Scientist: The target is a bacterial DUF4242 domain-containing protein. The site is a mostly helical surface with neighboring loops, and the binder is a nanobody.

Target sequence: MSYFVVQRDLPGITPDQLTGAGLRAKTCAAEMSQEGQPLRWLRSYFLPEKEQTHCYFEGPNIEAVKELNQRAQIPFSSIFEVQELTPEVV

Starting nanobody: EVQLVESGGGLVQPGGSLTLSCAASGSTSSIDPMAWYRQAPGKKRELVAGISSGGVTVYMDSVKGRFTISRDNAKNSVYLQMNSLRAEDTAVYYCAAVDSEGDETKYWGQGTLVTVSS

Computed backbone of the complex, before any changes:
Amino acid sequence: MSYFVVQRDLPGITPDQLTGAGLRAKTCAAEMSQEGQPLRWLRSYFLPEKEQTHCYFEGPNIEAVKELNQRAQIPFSSIFEVQELTPEVV
Amino acid sequence: EVQLVESGGGLVQPGGSLTLSCAASGSTSSIDPMAWYRQAPGKKRELVAGISSGGVTVYMDSVKGRFTISRDNAKNSVYLQMNSLRAEDTAVYYCAAVDSEGDETKYWGQGTLVTVSS
Repeated sequence: MSYFVVQRDLPGITPDQLTGAGLRAKTCAAEMSQEGQPLRWLRSYFLPEKEQTHCYFEGPNIEAVKELNQRAQIPFSSIFEVQELTPEVV
Repeated sequence: EVQLVESGGGLVQPGGSLTLSCAASGSTSSIDPMAWYRQAPGKKRELVAGISSGGVTVYMDSVKGRFTISRDNAKNSVYLQMNSLRAEDTAVYYCAAVDSEGDETKYWGQGTLVTVSS
């Protein structure tokens, strides 16, 4: 299991669109997990001045994260693997 | 556009049960998921339970084992069975639905009040 960041450019997105996309992603991740591709949406940060999101997932591989976004029909500009660094582990 | 109408709210004693219903109308062919949210006085609205068109469910931790979300796709309706109600469950409950083929807009119902009080 690895961590991934999905970056999205969402010009003009409204709060209802943003949270609707979030609910869609949550249920799609639950569907994929039941199908044997364990995915978890960990958190997202919305950058209002840039109209971008940085969305963090835990999953088996990048292909699973790509499939989540395709199934949920949520646009993205990039997906790449990241390593978590927290104050507790430094 | 999607319109959502909730029903079934009311006053119930702690430990009691209540069933909420929500019917969707309008442009309903691509609604996925549907969900229940709640908002207690002075608090932020929070997701209670969600259900995909395929029947997959998600729940907030405090309601797991007590609440059950279900969906009738033919009627474009979602239900929330609430058992073992507690005072902390007192809130206005809102139905929500997402247009999965549109712009992912989340639509809201008017809300139905649930009061858990002895």

How are the mutations judged?

Colleague: Every structure and outcome is computed, not measured, and comes from comparing predicted interfaces. Each round mutates the incumbent, the best design so far. Numbering runs sequentially along each chain, without an antibody scheme.

Scientist: What does D32Y do in the binder's CDR1?

Colleague: The modelled interface deteriorates sharply. D32 holds target R24 through a salt bridge and a backbone hydrogen bond. Tyrosine removes the charge and adds a large ring, and the binder can no longer be placed reliably.

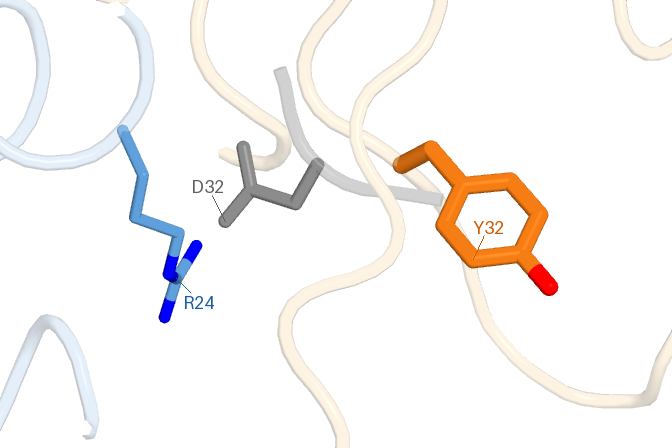
D32Y laid onto the earlier pose beside target R24, with the old side chain gray, the new one orange and target residues blue. Throughout, dashed lines are the polar contacts of just the one model drawn; the discussion ignores those that don't recur across predictions.

Scientist: And P33M, next door?

Colleague: It is strongly disfavored by the calculation. The compact proline rests against target L23, R24 and T27 and restrains the binder's backbone. Long, flexible methionine probably serves neither role, and the pose becomes uncertain.

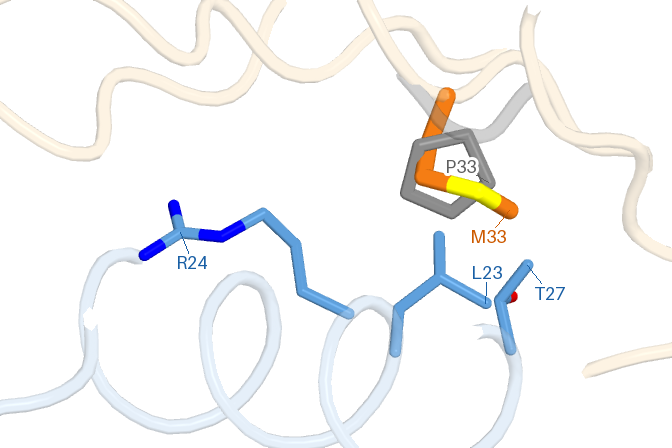
P33M with target L23, R24 and T27.

Scientist: What about V98Y in CDR3?

Colleague: That is computed to be highly unfavorable. Valine lies against target G20 and L23, where glycine's lack of a side chain allows a close approach to the helix. Tyrosine may be too large, though no dependable pose emerges to show it.

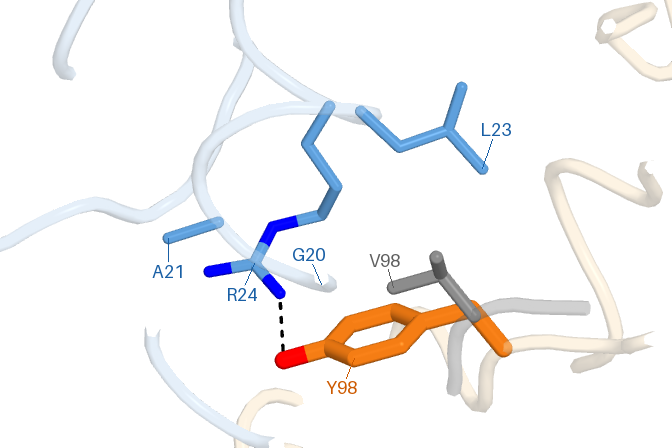
V98Y with target G20, A21, L23 and R24.

Scientist: How does D103R, also in CDR3, fare?

Colleague: The modelled interface improves, and R103 is carried forward. Aspartate touches and hydrogen-bonds to target Q17. Arginine still leans on Q17 but bonds instead to the backbone of target P11. Its length and hydrogen-bond donors plausibly suit that loop.

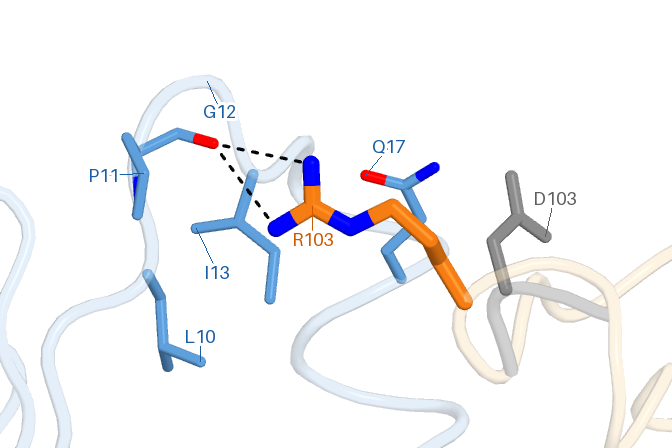
D103R with target L10, P11, G12, I13 and Q17.

Scientist: And its neighbor, G102F?

Colleague: The calculation is essentially indifferent, so G102 stays. Glycine only grazes target Q17, whereas phenylalanine reaches a hydrophobic patch of target L10, I13, A21, I74 and P75. Other contacts shift both ways: binder T105 gains a bond to target D16, for instance, while binder S100 and E104 lose touch with target R24 and A21, respectively. The gains and losses may cancel.

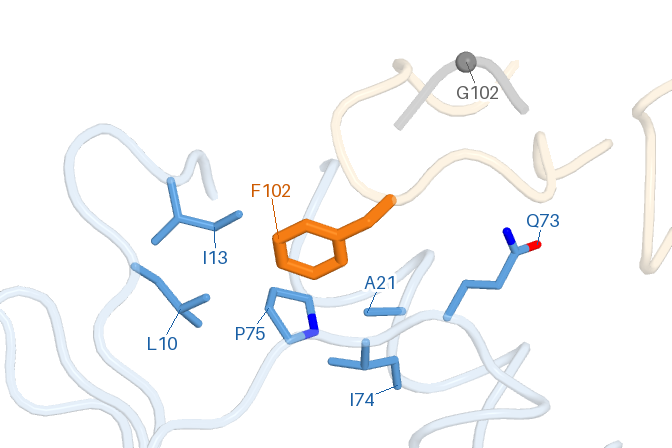
G102F, with the old binder laid onto the new pose, near target L10, I13, A21, Q73, I74 and P75.

Scientist: What does D32Y do with R103 present?

Colleague: It is again heavily disfavored by the calculation. Aspartate still pairs with target R24 in the incumbent, and the tyrosine variant has no trustworthy placement. The CDR3 change does not compensate.

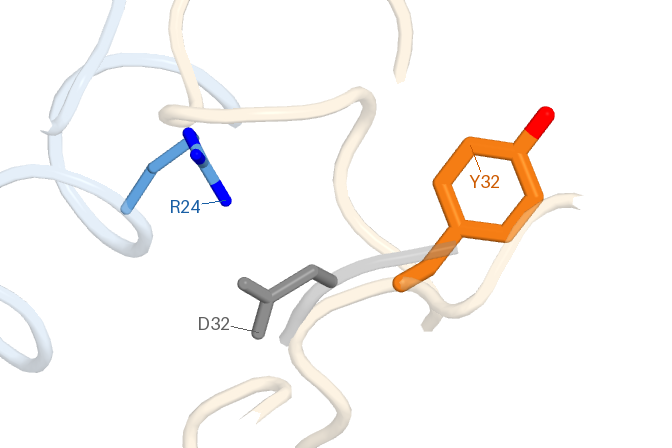
D32Y laid onto the earlier pose, next to target R24.

Scientist: What about P33T?

Colleague: The modelled interface deteriorates severely, leaving the pose unresolved. Threonine is close to proline in size, so bulk alone seems not to explain the preference beside target L23, R24 and T27. The ring's shape and rigidity may matter.

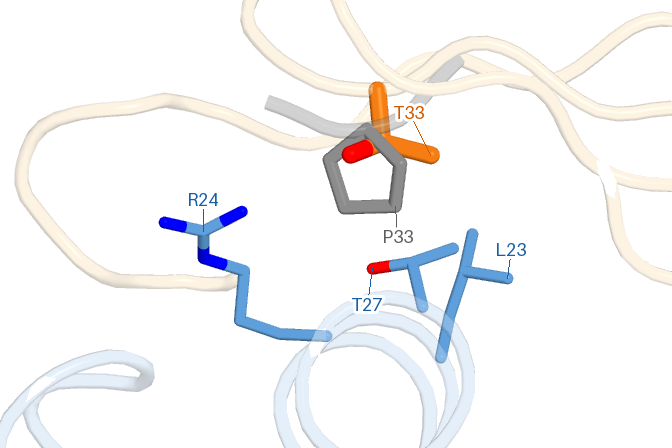
P33T with target L23, R24 and T27.

Scientist: And K106S, late in CDR3?

Colleague: This round is computed to be about neutral, and K106 stays. Lysine hydrogen-bonds to target T19 and lies along T19 and G20. Serine gives those up, keeps the backbone-to-backbone bond with target D16, and adds a side-chain bond to that backbone. Binder W108 now touches target T19, perhaps offsetting the loss.

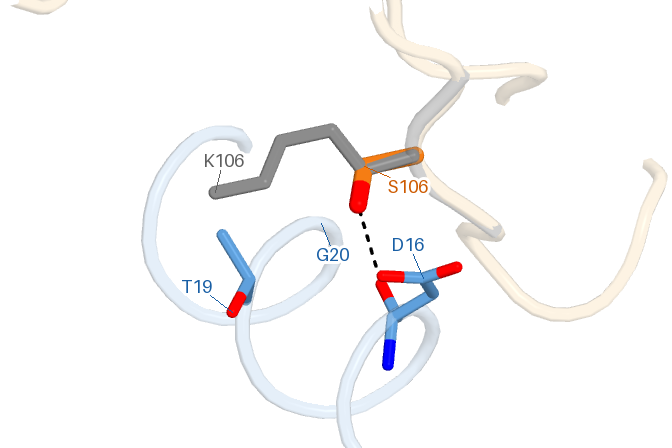
K106S with target D16, T19 and G20.

Scientist: What happens with E104W in the same loop?

Colleague: The calculation favors it, and W104 joins R103 in the incumbent. Glutamate touches target A21 and R24. Tryptophan spreads across target L10, I13, G20, A21, I74 and P75, and hydrogen-bonds to the backbone of target Q73. An indole seems well matched here, offering a broad nonpolar face along with an NH donor.

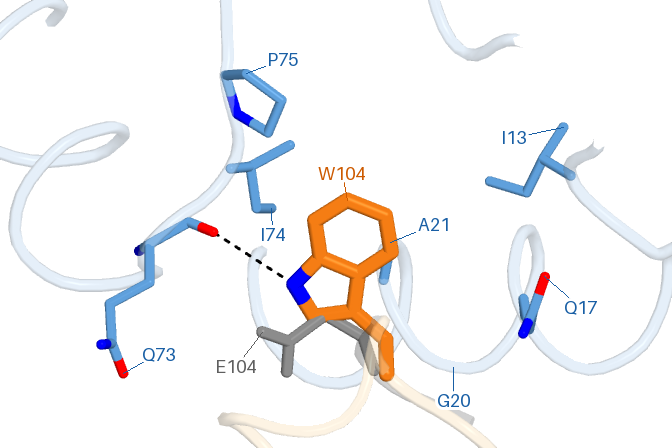
E104W with target I13, Q17, G20, A21, Q73, I74 and P75.

Scientist: Back in CDR1, what about D32T?

Colleague: The modelled interface holds about level, so D32 remains. Threonine loses the salt bridge to target R24 but preserves the backbone hydrogen bond. The charge therefore looks dispensable, at least with W104 present, which suggests that tyrosine's trouble may be its bulk.

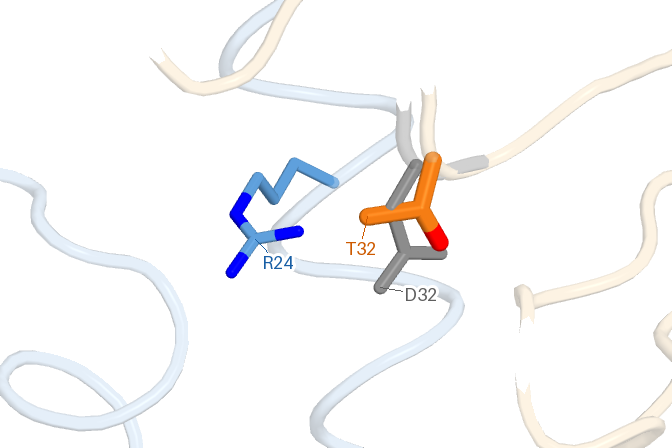
D32T with target R24.

Scientist: And K106Q?

Colleague: There is no appreciable computed change, and lysine is retained. Glutamine still lies against target T19 and G20, trading the hydrogen bond to T19 for a backbone bond to target D16, which the current incumbent lacks. This position appears to accept several polar side chains.

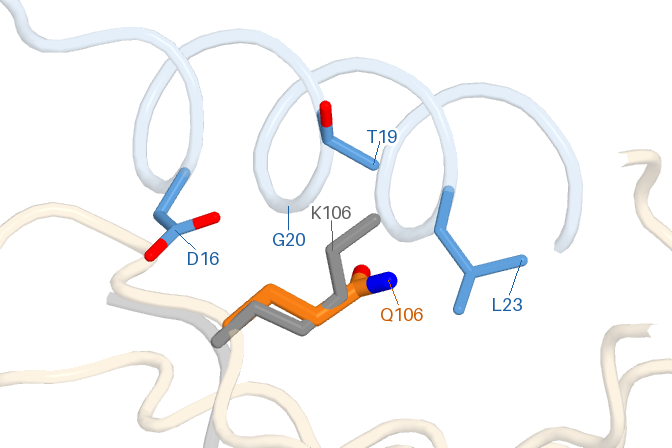
K106Q with target D16, T19, G20 and L23.

Scientist: How does R103F compare?

Colleague: It is disfavored by the calculation. Phenylalanine contacts target I13 and Q17, but its ring cannot donate arginine's hydrogen bond to the backbone of target P11. Nonpolar contact apparently does not repay that loss.

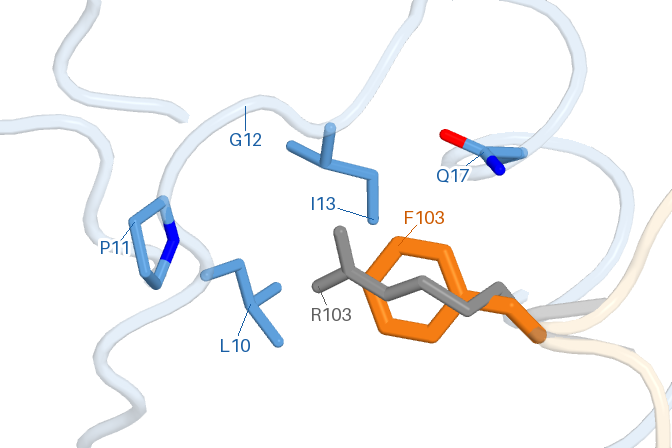
R103F with target L10, P11, G12, I13 and Q17.

Scientist: What does P33I do?

Colleague: The modelled interface deteriorates. Isoleucine touches target L23, R24 and T27 just as proline does, but its surroundings shift. Despite some new contacts, binder D32 loses its backbone bond to target R24, binder S52 its bond to target E31, and binder V58 its contact with target K26. Proline may help keep those residues aligned.

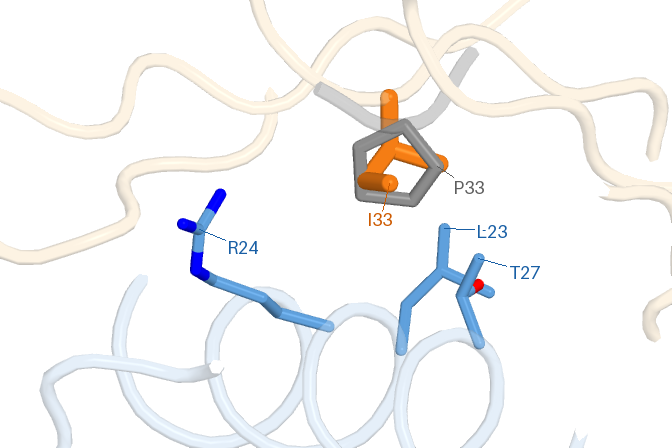
P33I with target L23, R24 and T27.

Scientist: And W104I?

Colleague: That mutation is computed to be very unfavorable. Isoleucine sits by target D16 and T19, bonding backbone to backbone with D16, and both the hydrophobic patch and the bond to target Q73 are abandoned. Binder D32 and S100 also lose their hold on target R24. Being hydrophobic seems insufficient without the indole's reach and donor.

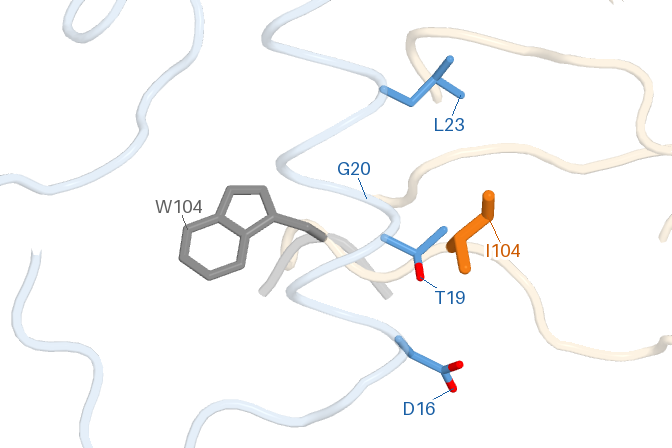
W104I, with the old binder laid onto the new pose, near target D16, T19, G20 and L23.

Scientist: What about P33Y?

Colleague: The calculation disfavors it by a wide margin and settles on no credible arrangement. Proline's snug fit against target L23, R24 and T27 is presumably hard to reproduce with a large aromatic group on a freer backbone.

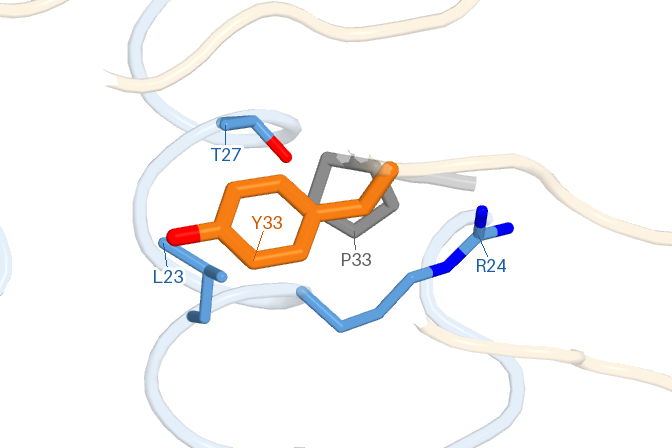
P33Y laid onto the earlier pose, with target L23, R24 and T27.

Scientist: And V56T in CDR2?

Colleague: The modelled interface improves, and T56 is kept. Valine touches target A30, E31 and Q34. Threonine has a similar branched shape and preserves the A30 and E31 contacts, while its hydroxyl hydrogen-bonds to Q34, which likely suits this polar stretch of helix. Binder T105 also gains a bond to target Q17.

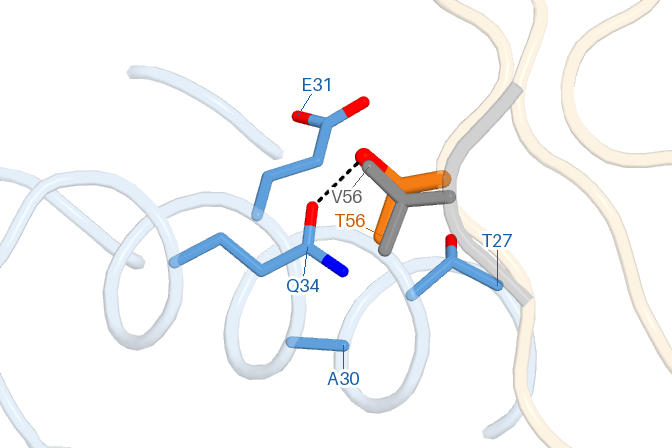
V56T with target T27, A30, E31 and Q34.

Scientist: Which design ranks highest overall?

Colleague: The one carrying D103R, E104W and V56T. The calculation strongly favors it over the start and predicts its interface with confidence, although real binding is unknown.

Final nanobody: EVQLVESGGGLVQPGGSLTLSCAASGSTSSIDPMAWYRQAPGKKRELVAGISSGGTTVYMDSVKGRFTISRDNAKNSVYLQMNSLRAEDTAVYYCAAVDSEGRWTKYWGQGTLVTVSS

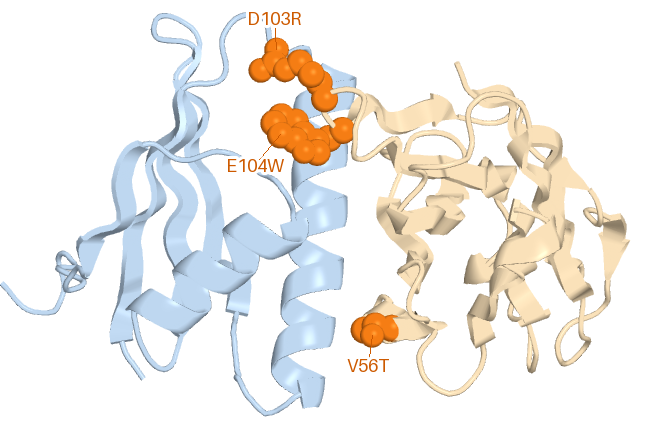
The final complex, with the target pale blue, the binder pale orange and the side chains changed by V56T, D103R and E104W as orange spheres.

Scientist: So what does this target want from a binder?

Colleague: In CDR3, the predictions favor tryptophan at 104, covering the hydrophobic patch around target I13, I74 and P75, and a long donor such as arginine at 103, reaching the backbone of target P11. In CDR2, they favor a small hydroxyl-bearing residue at 56, facing target Q34.

Against the helix carrying target G20, L23 and R24, they favor compact binder residues: proline at 33, valine at 98, and aspartate or threonine at 32. Binder position 106 tolerates lysine, serine or glutamine, and a phenyl ring at 102 brings no net gain. They argue against tyrosine at 32 or 98, replacing P33, swapping R103 for phenylalanine, or shrinking W104 to isoleucine.